# Designing a nanobody against an Acidobacteriota cupin

The target was a cupin, a protein with a barrel-shaped β fold, from Acidobacteriota; the sequence may cover just one domain.

Target sequence: MQNIEFIGTLELGGEISAVENKNARQLFNGVRRQIMEVTLSGEAVLPKHKAAEPITVLCLAGKGVFLAGEELQEEQILETGTLITLEANVPHEVIAKPGLRILVTKFKQDQS

The binder was a nanobody of 112 residues, numbered here sequentially along the chain rather than by an antibody scheme.

Starting sequence: EVQLVESGGGLVQAGGSLRLSCVASGITLSNNFIAWYRQPPGNERDWVATIDGDSTAYADSVKGRFTVSRDNAKNTLYLQMNSLEPEDTATYYCWDFQGMIWGQGTLVTVSS

Structure prediction before any mutation:
Amino acid sequence: MQNIEFIGTLELGGEISAVENKNARQLFNGVRRQIMEVTLSGEAVLPKHKAAEPITVLCLAGKGVFLAGEELQEEQILETGTLITLEANVPHEVIAKPGLRILVTKFKQDQS
Amino acid sequence: EVQLVESGGGLVQAGGSLRLSCVASGITLSNNFIAWYRQPPGNERDWVATIDGDSTAYADSVKGRFTVSRDNAKNTLYLQMNSLEPEDTATYYCWDFQGMIWGQGTLVTVSS
């Protein structure tokens, strides 16, 4: 039984290229948590949505804005090192200004 | 090459039902955060529903009437729309978070 899973060493800081395509890659998906690395460039938008699970967001590089609430009325600037948490079922949107890379951890509950 | 193709739209009378499909190629939907959005004529694209693993979430305006589901064997996302109303008239798009791509959309028209 292996208790530690090495996910990798994440790059912190640096410039986000304007020509990089937006992407989201899954770094880990387990019973209790999922970890995603999201890169947005060229002022890309992760469009408004909500999920049933709470999340944390850590900005690894670049700058952007995290919007939250039914009317996206709450605003948090994201820059390298910014860490936020969001409760389950809260609508949110992420806007690159002009590019950012974030680490999103989603916290799951056992289904019973 | 990644593609999402929506289908199942059409004209339906108020109170009726439609089932939309979103078929993916070049990407696997089974582990992904996938969403339905809609764009009413002359308006911005609005979020409708999300499926992410076993979790689902819905916009308040469709909750109880729309159901999102997934058939992993067919790599297909579905949106079952019941009790349709004229304000549900829109072009419906599926969106894949990991690939960050949109389909071309399928038009739903609900007549009074």

The site on the target included a loop running from Leu46 to Glu53, the segment from Lys22 to Gln26, and strand residues such as Met36, Leu40 and Lys106. The nanobody met it with both framework residues and its variable CDR loops. All structures and outcomes here were computed, and none was measured.

Each trial altered the parent sequence, meaning the best design up to that point. Changes always refer to the binder.

## Trial 1: Thr50Pro

Thr50Pro, in CDR2, left predicted binding about the same, and the parent sequence was kept. Threonine had only grazed the target's His49 and Lys50, and proline made no lasting contact. Binder Phe33 left His49, while binder Asp52 lost both its salt bridge to target Lys106 and its unfavorable closeness to Glu53. A new salt bridge from binder Asp46 to target Lys48 may have helped balance the losses.

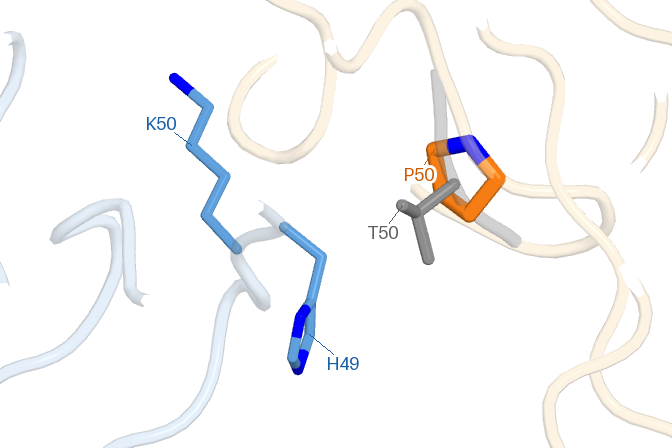
Thr50Pro beside target His49 and Lys50, with the old side chain gray, the new one orange and target residues blue. These views use one predicted model apiece and draw its polar contacts as dashes; the description keeps to bonds found in a majority of the models.

## Trial 2: Thr56Phe

Thr56Phe came out level in the prediction and was not retained. This CDR2 position merely brushed target Ala52 with either side chain, so the ring found little to bury itself against. Binder Met100 gained packing on target Leu46, while binder Ala57 lost it on Lys50.

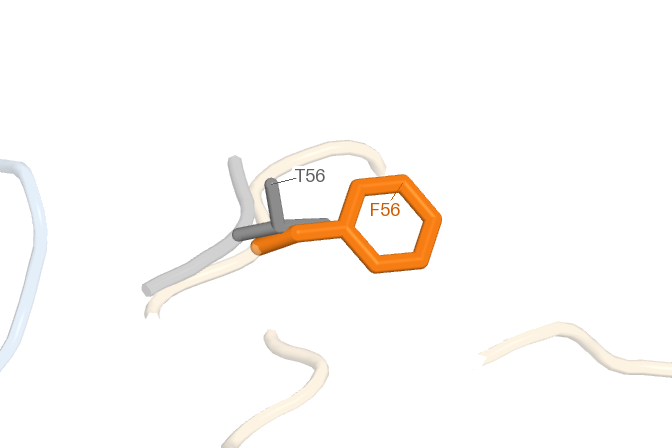
Thr56Phe, with no target residue near enough to be drawn.

## Trial 3: Leu29Phe, Phe33Pro and Ala57Ser

Together, Leu29Phe, Phe33Pro and Ala57Ser made no appreciable difference to predicted binding, so the parent sequence stood. In CDR1, position 29 had no steady contact before or after, and Pro33 gave up the phenylalanine's packing on target His49. In CDR2, Ser57 only skimmed target Lys50 and Ala51, where alanine had packed against Lys50. The lost contacts appeared dispensable, although the changes could have offset one another.

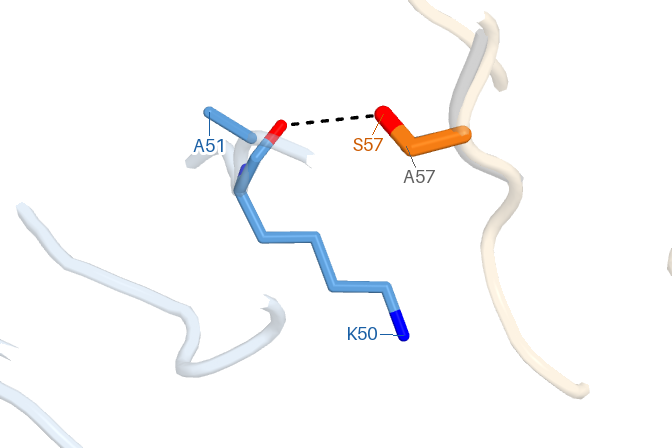
Ala57Ser next to target Lys50 and Ala51.

## Trial 4: Gln98Trp

Gln98Trp, in CDR3, was predicted to improve binding. Glutamine had been anchored by a backbone-to-backbone hydrogen bond with target Ala24. Tryptophan preserved that bond and added packing against Ala24 and Met36, while binder Met100 reached target Leu46. The broad indole ring probably covered nonpolar surface that glutamine had left unused. This variant became the parent sequence.

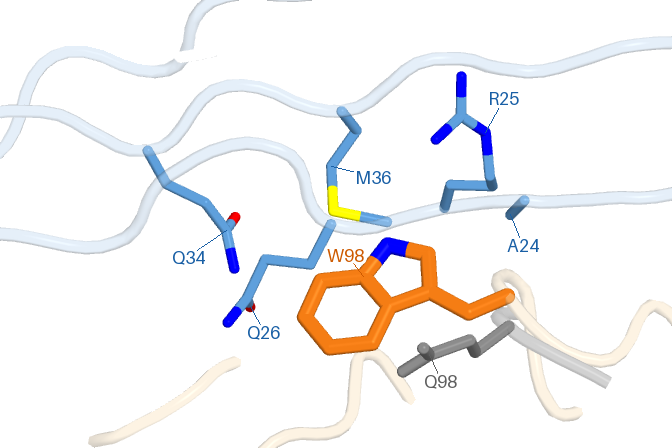
Gln98Trp among target Ala24, Arg25, Gln26, Gln34 and Met36.

## Trial 5: Phe97Ser

With Phe97Ser, the design came out behind in the prediction and was set aside. The CDR3 phenylalanine had rested against target His49, whereas serine made only glancing contact with Asn23 and Ala24. Binder Ala57, Trp98 and Met100 also lost packing, on target Lys50, Met36 and Leu46 respectively. New contacts from binder Asp52 to target Gln34 and from Trp95 to Leu46 did not compensate, suggesting that the ring had also supported its neighbors.

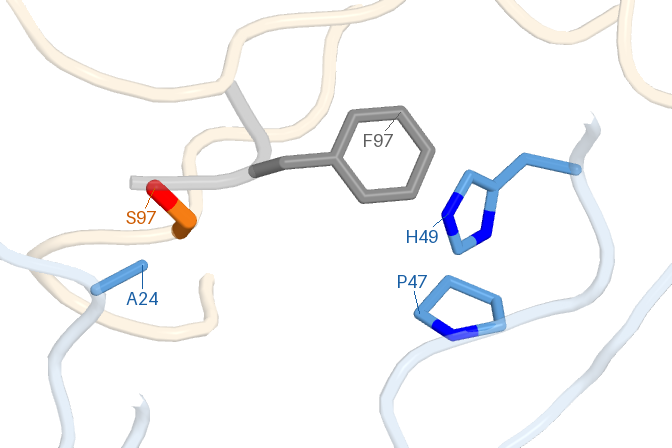
Phe97Ser with target Ala24, Pro47 and His49.

## Trial 6: Tyr58Asp, Trp98Phe and Met100His

The combination of Tyr58Asp, Trp98Phe and Met100His was predicted to bind far worse and was discarded. Tyr58, in CDR2, had lain lightly against target Lys50. In CDR3, Trp98 had engaged Ala24 and Met36, and Met100 had packed against Lys22, Asn23, Leu40 and Leu46. The variant could not be placed reliably on the target, so its contacts were unknown. A smaller ring at 98 and a polar one at 100 were plausible causes, but neither was isolated.

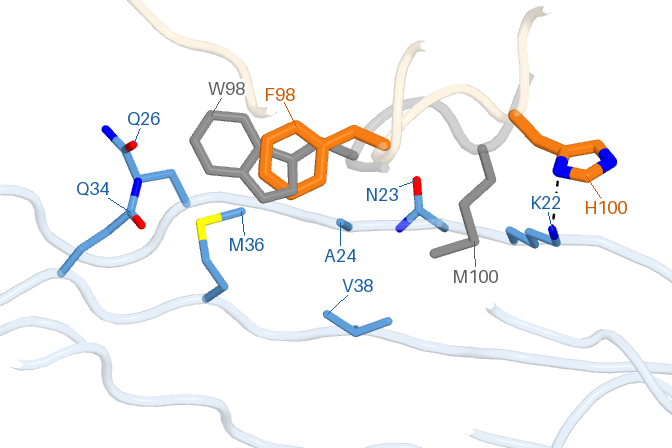
Met100His and Trp98Phe, with target residues including Lys22, Asn23, Ala24 and Met36.

## Trial 7: Asn31Tyr, Phe97Tyr and Met100Phe

Asn31Tyr, Phe97Tyr and Met100Phe jointly impaired predicted binding, leaving the parent sequence in place. Position 31, in CDR1, stayed out of steady contact. Tyr97 kept the packing on target His49, added Leu46, and hydrogen-bonded to His49 and the Pro47 backbone. Phe100 retained methionine's partners and added Ala24. Binder Lys63 came near the like-charged target Lys50, but otherwise the contacts did little to explain the decline.

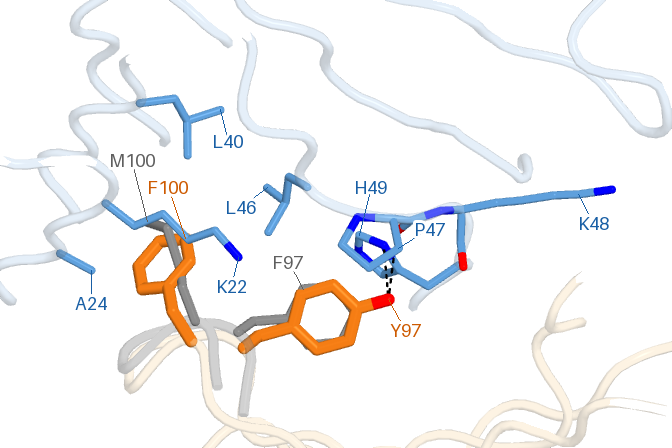
Met100Phe and Phe97Tyr, with target residues including Lys22, Leu40, Leu46, Pro47 and His49.

## Trial 8: Phe33Gln

Phe33Gln came out ahead in the prediction and joined Trp98 in the parent sequence. The CDR1 phenylalanine had packed against target His49, which glutamine touched only lightly. A flexible, polar side chain may have sat more comfortably beside a histidine already covered by binder Trp47 and Phe97, though the contacts alone did not account for the gain.

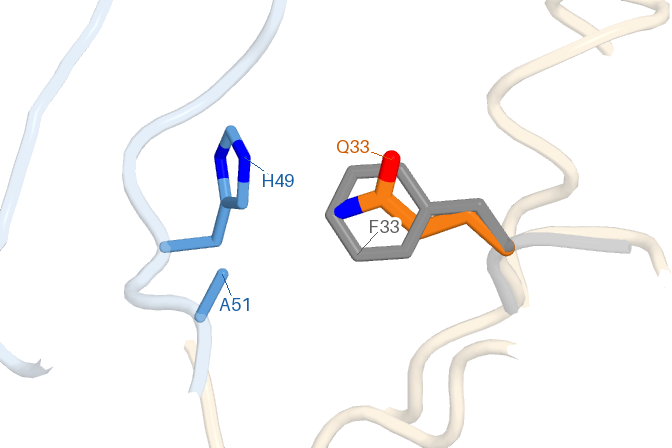
Phe33Gln near target His49 and Ala51.

## Trial 9: Asp52Gly

Asp52Gly, in CDR2, was predicted to impair binding severely and was rejected. Aspartate had formed a salt bridge with target Lys106, despite lying close to the acidic Glu53. Glycine removed both interactions, and a new hydrogen bond from binder Gln33 to Lys106 did not rescue it. The salt bridge was probably only part of the explanation, since it had vanished in trial 1 with no net cost; glycine may also have loosened the loop.

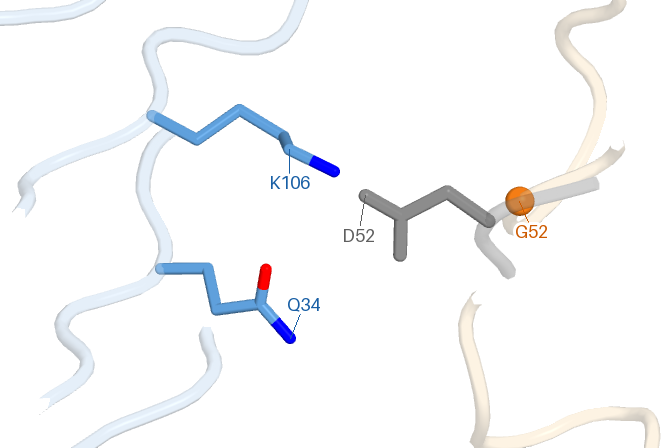
Asp52Gly facing target Gln34 and Lys106.

## Trial 10: Trp95Leu, Phe97His and Trp98Tyr

Trp95Leu, Phe97His and Trp98Tyr, all in CDR3, put the design far behind in the prediction, and none was kept. Leu95 still packed on target Pro47, and His97 contacted Leu46 and hydrogen-bonded to His49. Trp98 had lain against Gln26 and Met36, but Tyr98 sat against Met36, Val38, Leu46 and Val104 and lacked the backbone bond to Ala24. Binder Met100 traded target Asn23 and Leu40 for Pro47. The loop appeared to have slipped into a less favorable position.

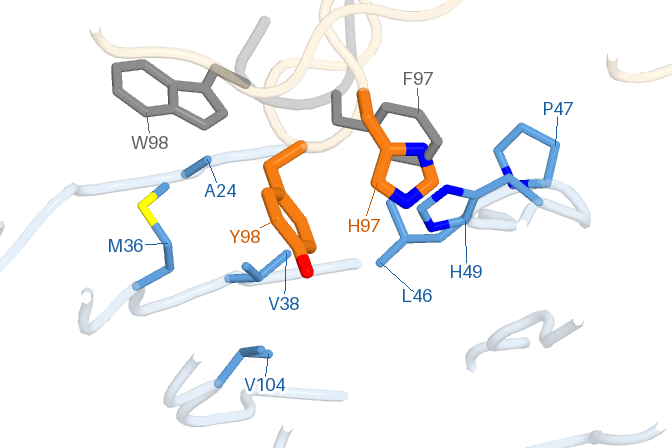
Trp98Tyr and Phe97His, with target residues including Met36, Val38, Leu46 and His49.

## Trial 11: Phe97Leu, Trp98Gln and Met100Leu

A variant carrying Phe97Leu, Trp98Gln and Met100Leu was predicted to bind much worse and was dropped. The original CDR3 side chains had spanned the target from His49 through Met36 to Leu40, and no trustworthy binding arrangement emerged for their replacements. Reversing the favorable change of trial 4 probably contributed, but the roles of the leucines could not be separated from it.

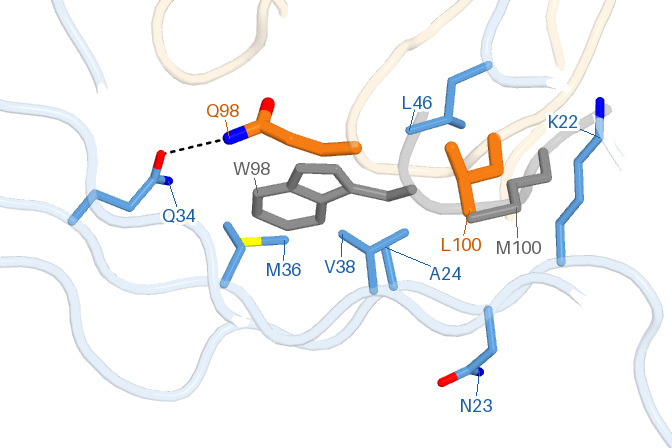
Met100Leu and Trp98Gln, with target residues including Lys22, Ala24, Met36 and Leu46.

## Trial 12: Phe97Tyr

On its own, Phe97Tyr came out far behind in the prediction, so phenylalanine stayed. Tyrosine kept the packing on target His49 and added a hydrogen bond to it, but binder Trp98 lost its backbone bond to target Ala24 and its packing on Gln26. Accommodating the hydroxyl may have displaced CDR3. Tyr97 had also featured in the milder decline of trial 7, although that anchor had survived there, so its loss was unlikely to be the only cost.

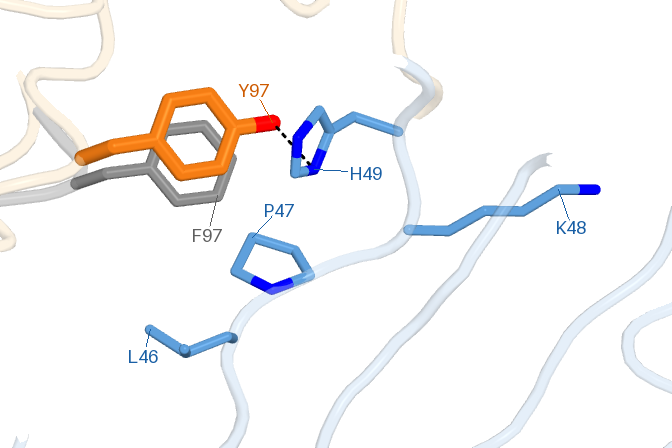
Phe97Tyr beside target Leu46, Pro47, Lys48 and His49.

## Trial 13: Tyr58Glu

Predicted binding was essentially unchanged by Tyr58Glu, which was not adopted. Both side chains made only marginal contact with target Lys50, and the glutamate formed no salt bridge. This tolerance of an acid at 58 pointed toward the CDR3 changes as the likelier source of trouble in trial 6.

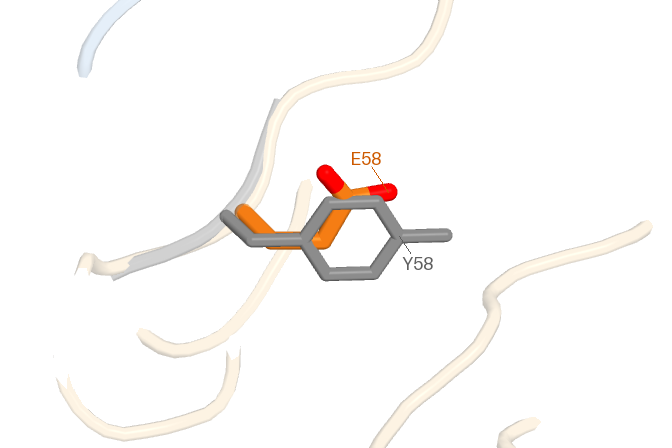
Tyr58Glu, with no target residue close enough to appear.

## Trial 14: Thr50Tyr

Thr50Tyr was predicted to bind worse, and the parent sequence was retained. Where threonine had grazed target His49 and Lys50, tyrosine packed against His49 and Ala51 and hydrogen-bonded to Lys106. Binder Gln33 gained a hydrogen bond to target Gln34, but binder Ala57 lost its packing on Ala51. Since the compact proline had been tolerated, the large ring may have crowded this spot.

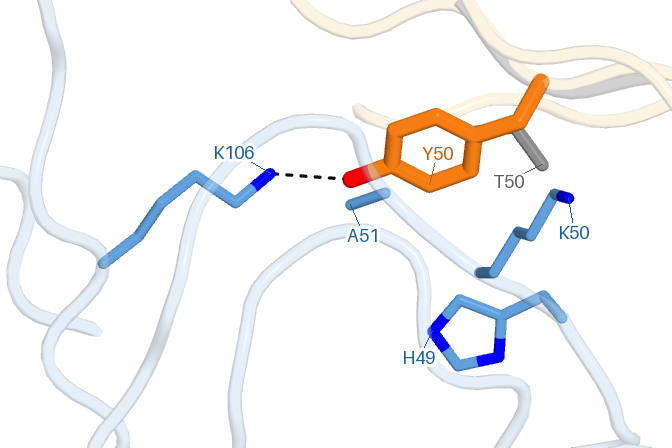
Thr50Tyr among target His49, Lys50, Ala51 and Lys106.

## Trial 15: Ile34Leu, Ala57Val and Gly99Ser

Ile34Leu, Ala57Val and Gly99Ser together improved predicted binding, and all were carried into the parent sequence. Position 34, in CDR1, made no steady target contact, and Ser99, in CDR3, just reached target Lys22. Val57 extended alanine's packing on Ala51 to include Lys50, as might suit a slightly larger nonpolar side chain. Binder Phe97 gained contact with target Leu46 as Met100 lost it, and binder Asp60 lost a salt bridge to Lys50. No single change could be credited.

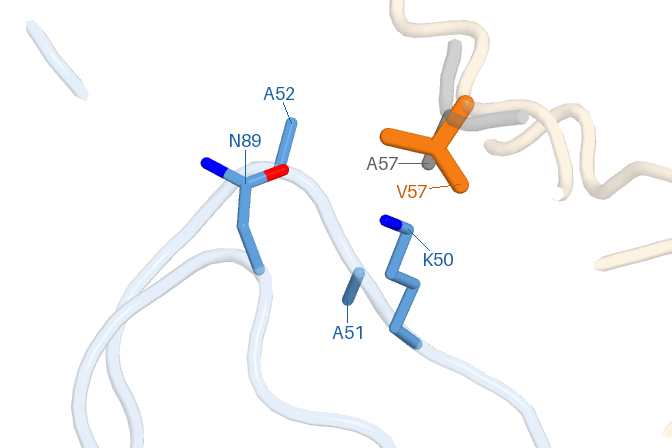
Ala57Val with target Lys50, Ala51, Ala52 and Asn89.

## Trial 16: Leu34Val, Phe97Gly and Trp98Gln

Leu34Val, Phe97Gly and Trp98Gln left the design far behind in the prediction and were not kept. Position 34 still had no steady contact. Gly97 lost the packing on target Leu46 and His49, and Gln98 held the backbone bond to Ala24 but gave up Gln26 and Met36. New contacts from binder Gln33, Asp60 and Trp95 to target His49, Lys50 and Leu46 respectively were apparently a poor substitute for the aromatic rings.

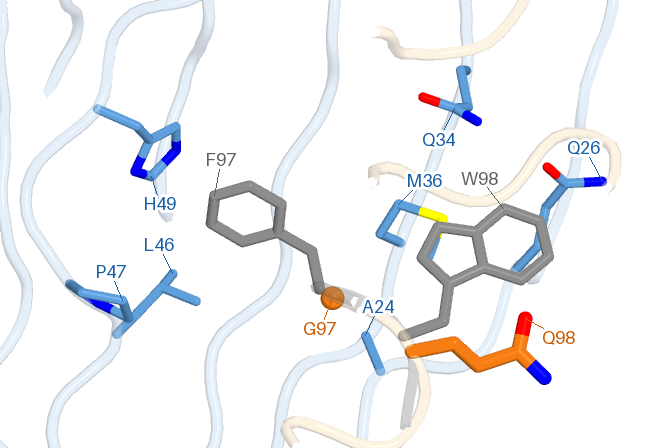
Trp98Gln and Phe97Gly, with target residues including Ala24, Gln26, Met36, Leu46 and His49.

## The final design and what the target favored

The best design, from trial 15, carried Phe33Gln, Ile34Leu, Ala57Val, Gln98Trp and Gly99Ser. It was predicted to bind far better than the starting nanobody, with a confidently modelled interface.

Final sequence: EVQLVESGGGLVQAGGSLRLSCVASGITLSNNQLAWYRQPPGNERDWVATIDGDSTVYADSVKGRFTVSRDNAKNTLYLQMNSLEPEDTATYYCWDFWSMIWGQGTLVTVSS

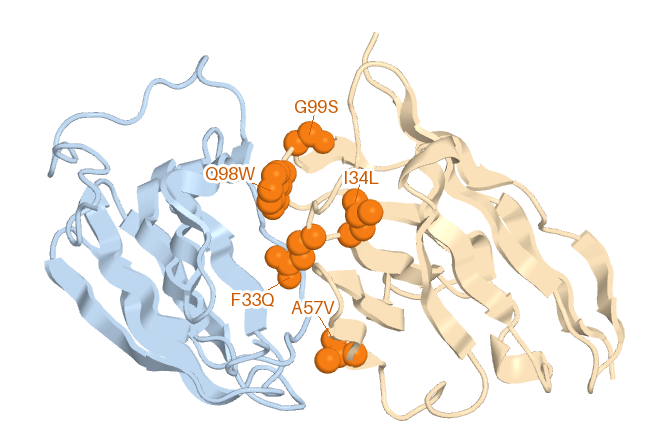
The final complex, with the target pale blue, the binder pale orange and the side chains that differ from the start as orange spheres.

The predictions favored a largely nonpolar CDR3: phenylalanine at 97 against target Leu46 and His49, and tryptophan at 98 against Gln26 and Met36, with its backbone bonded to Ala24. Met100 covered target Lys22, Asn23 and Leu40, and Trp95 lay on Pro47, though neither was varied alone. The unaltered framework residues Tyr37, Trp47 and Trp102 gripped the target loop from Pro47 to Lys50.

Around this core, the predictions favored glutamine over phenylalanine at 33, a compact residue at 50, and aspartate at 52 facing target Lys106. Binder Ser55 hydrogen-bonded to target Glu53, and Val57 fitted against Lys50 and Ala51, while positions 56 and 58 tolerated the changes tried. The changes to avoid were shrinking the side chain at 97 or adding a hydroxyl to its ring, giving up Trp98, and placing glycine at 52 or tyrosine at 50. Extra hydrogen bonds did not by themselves improve predicted binding, which appeared to depend more on keeping CDR3 well seated.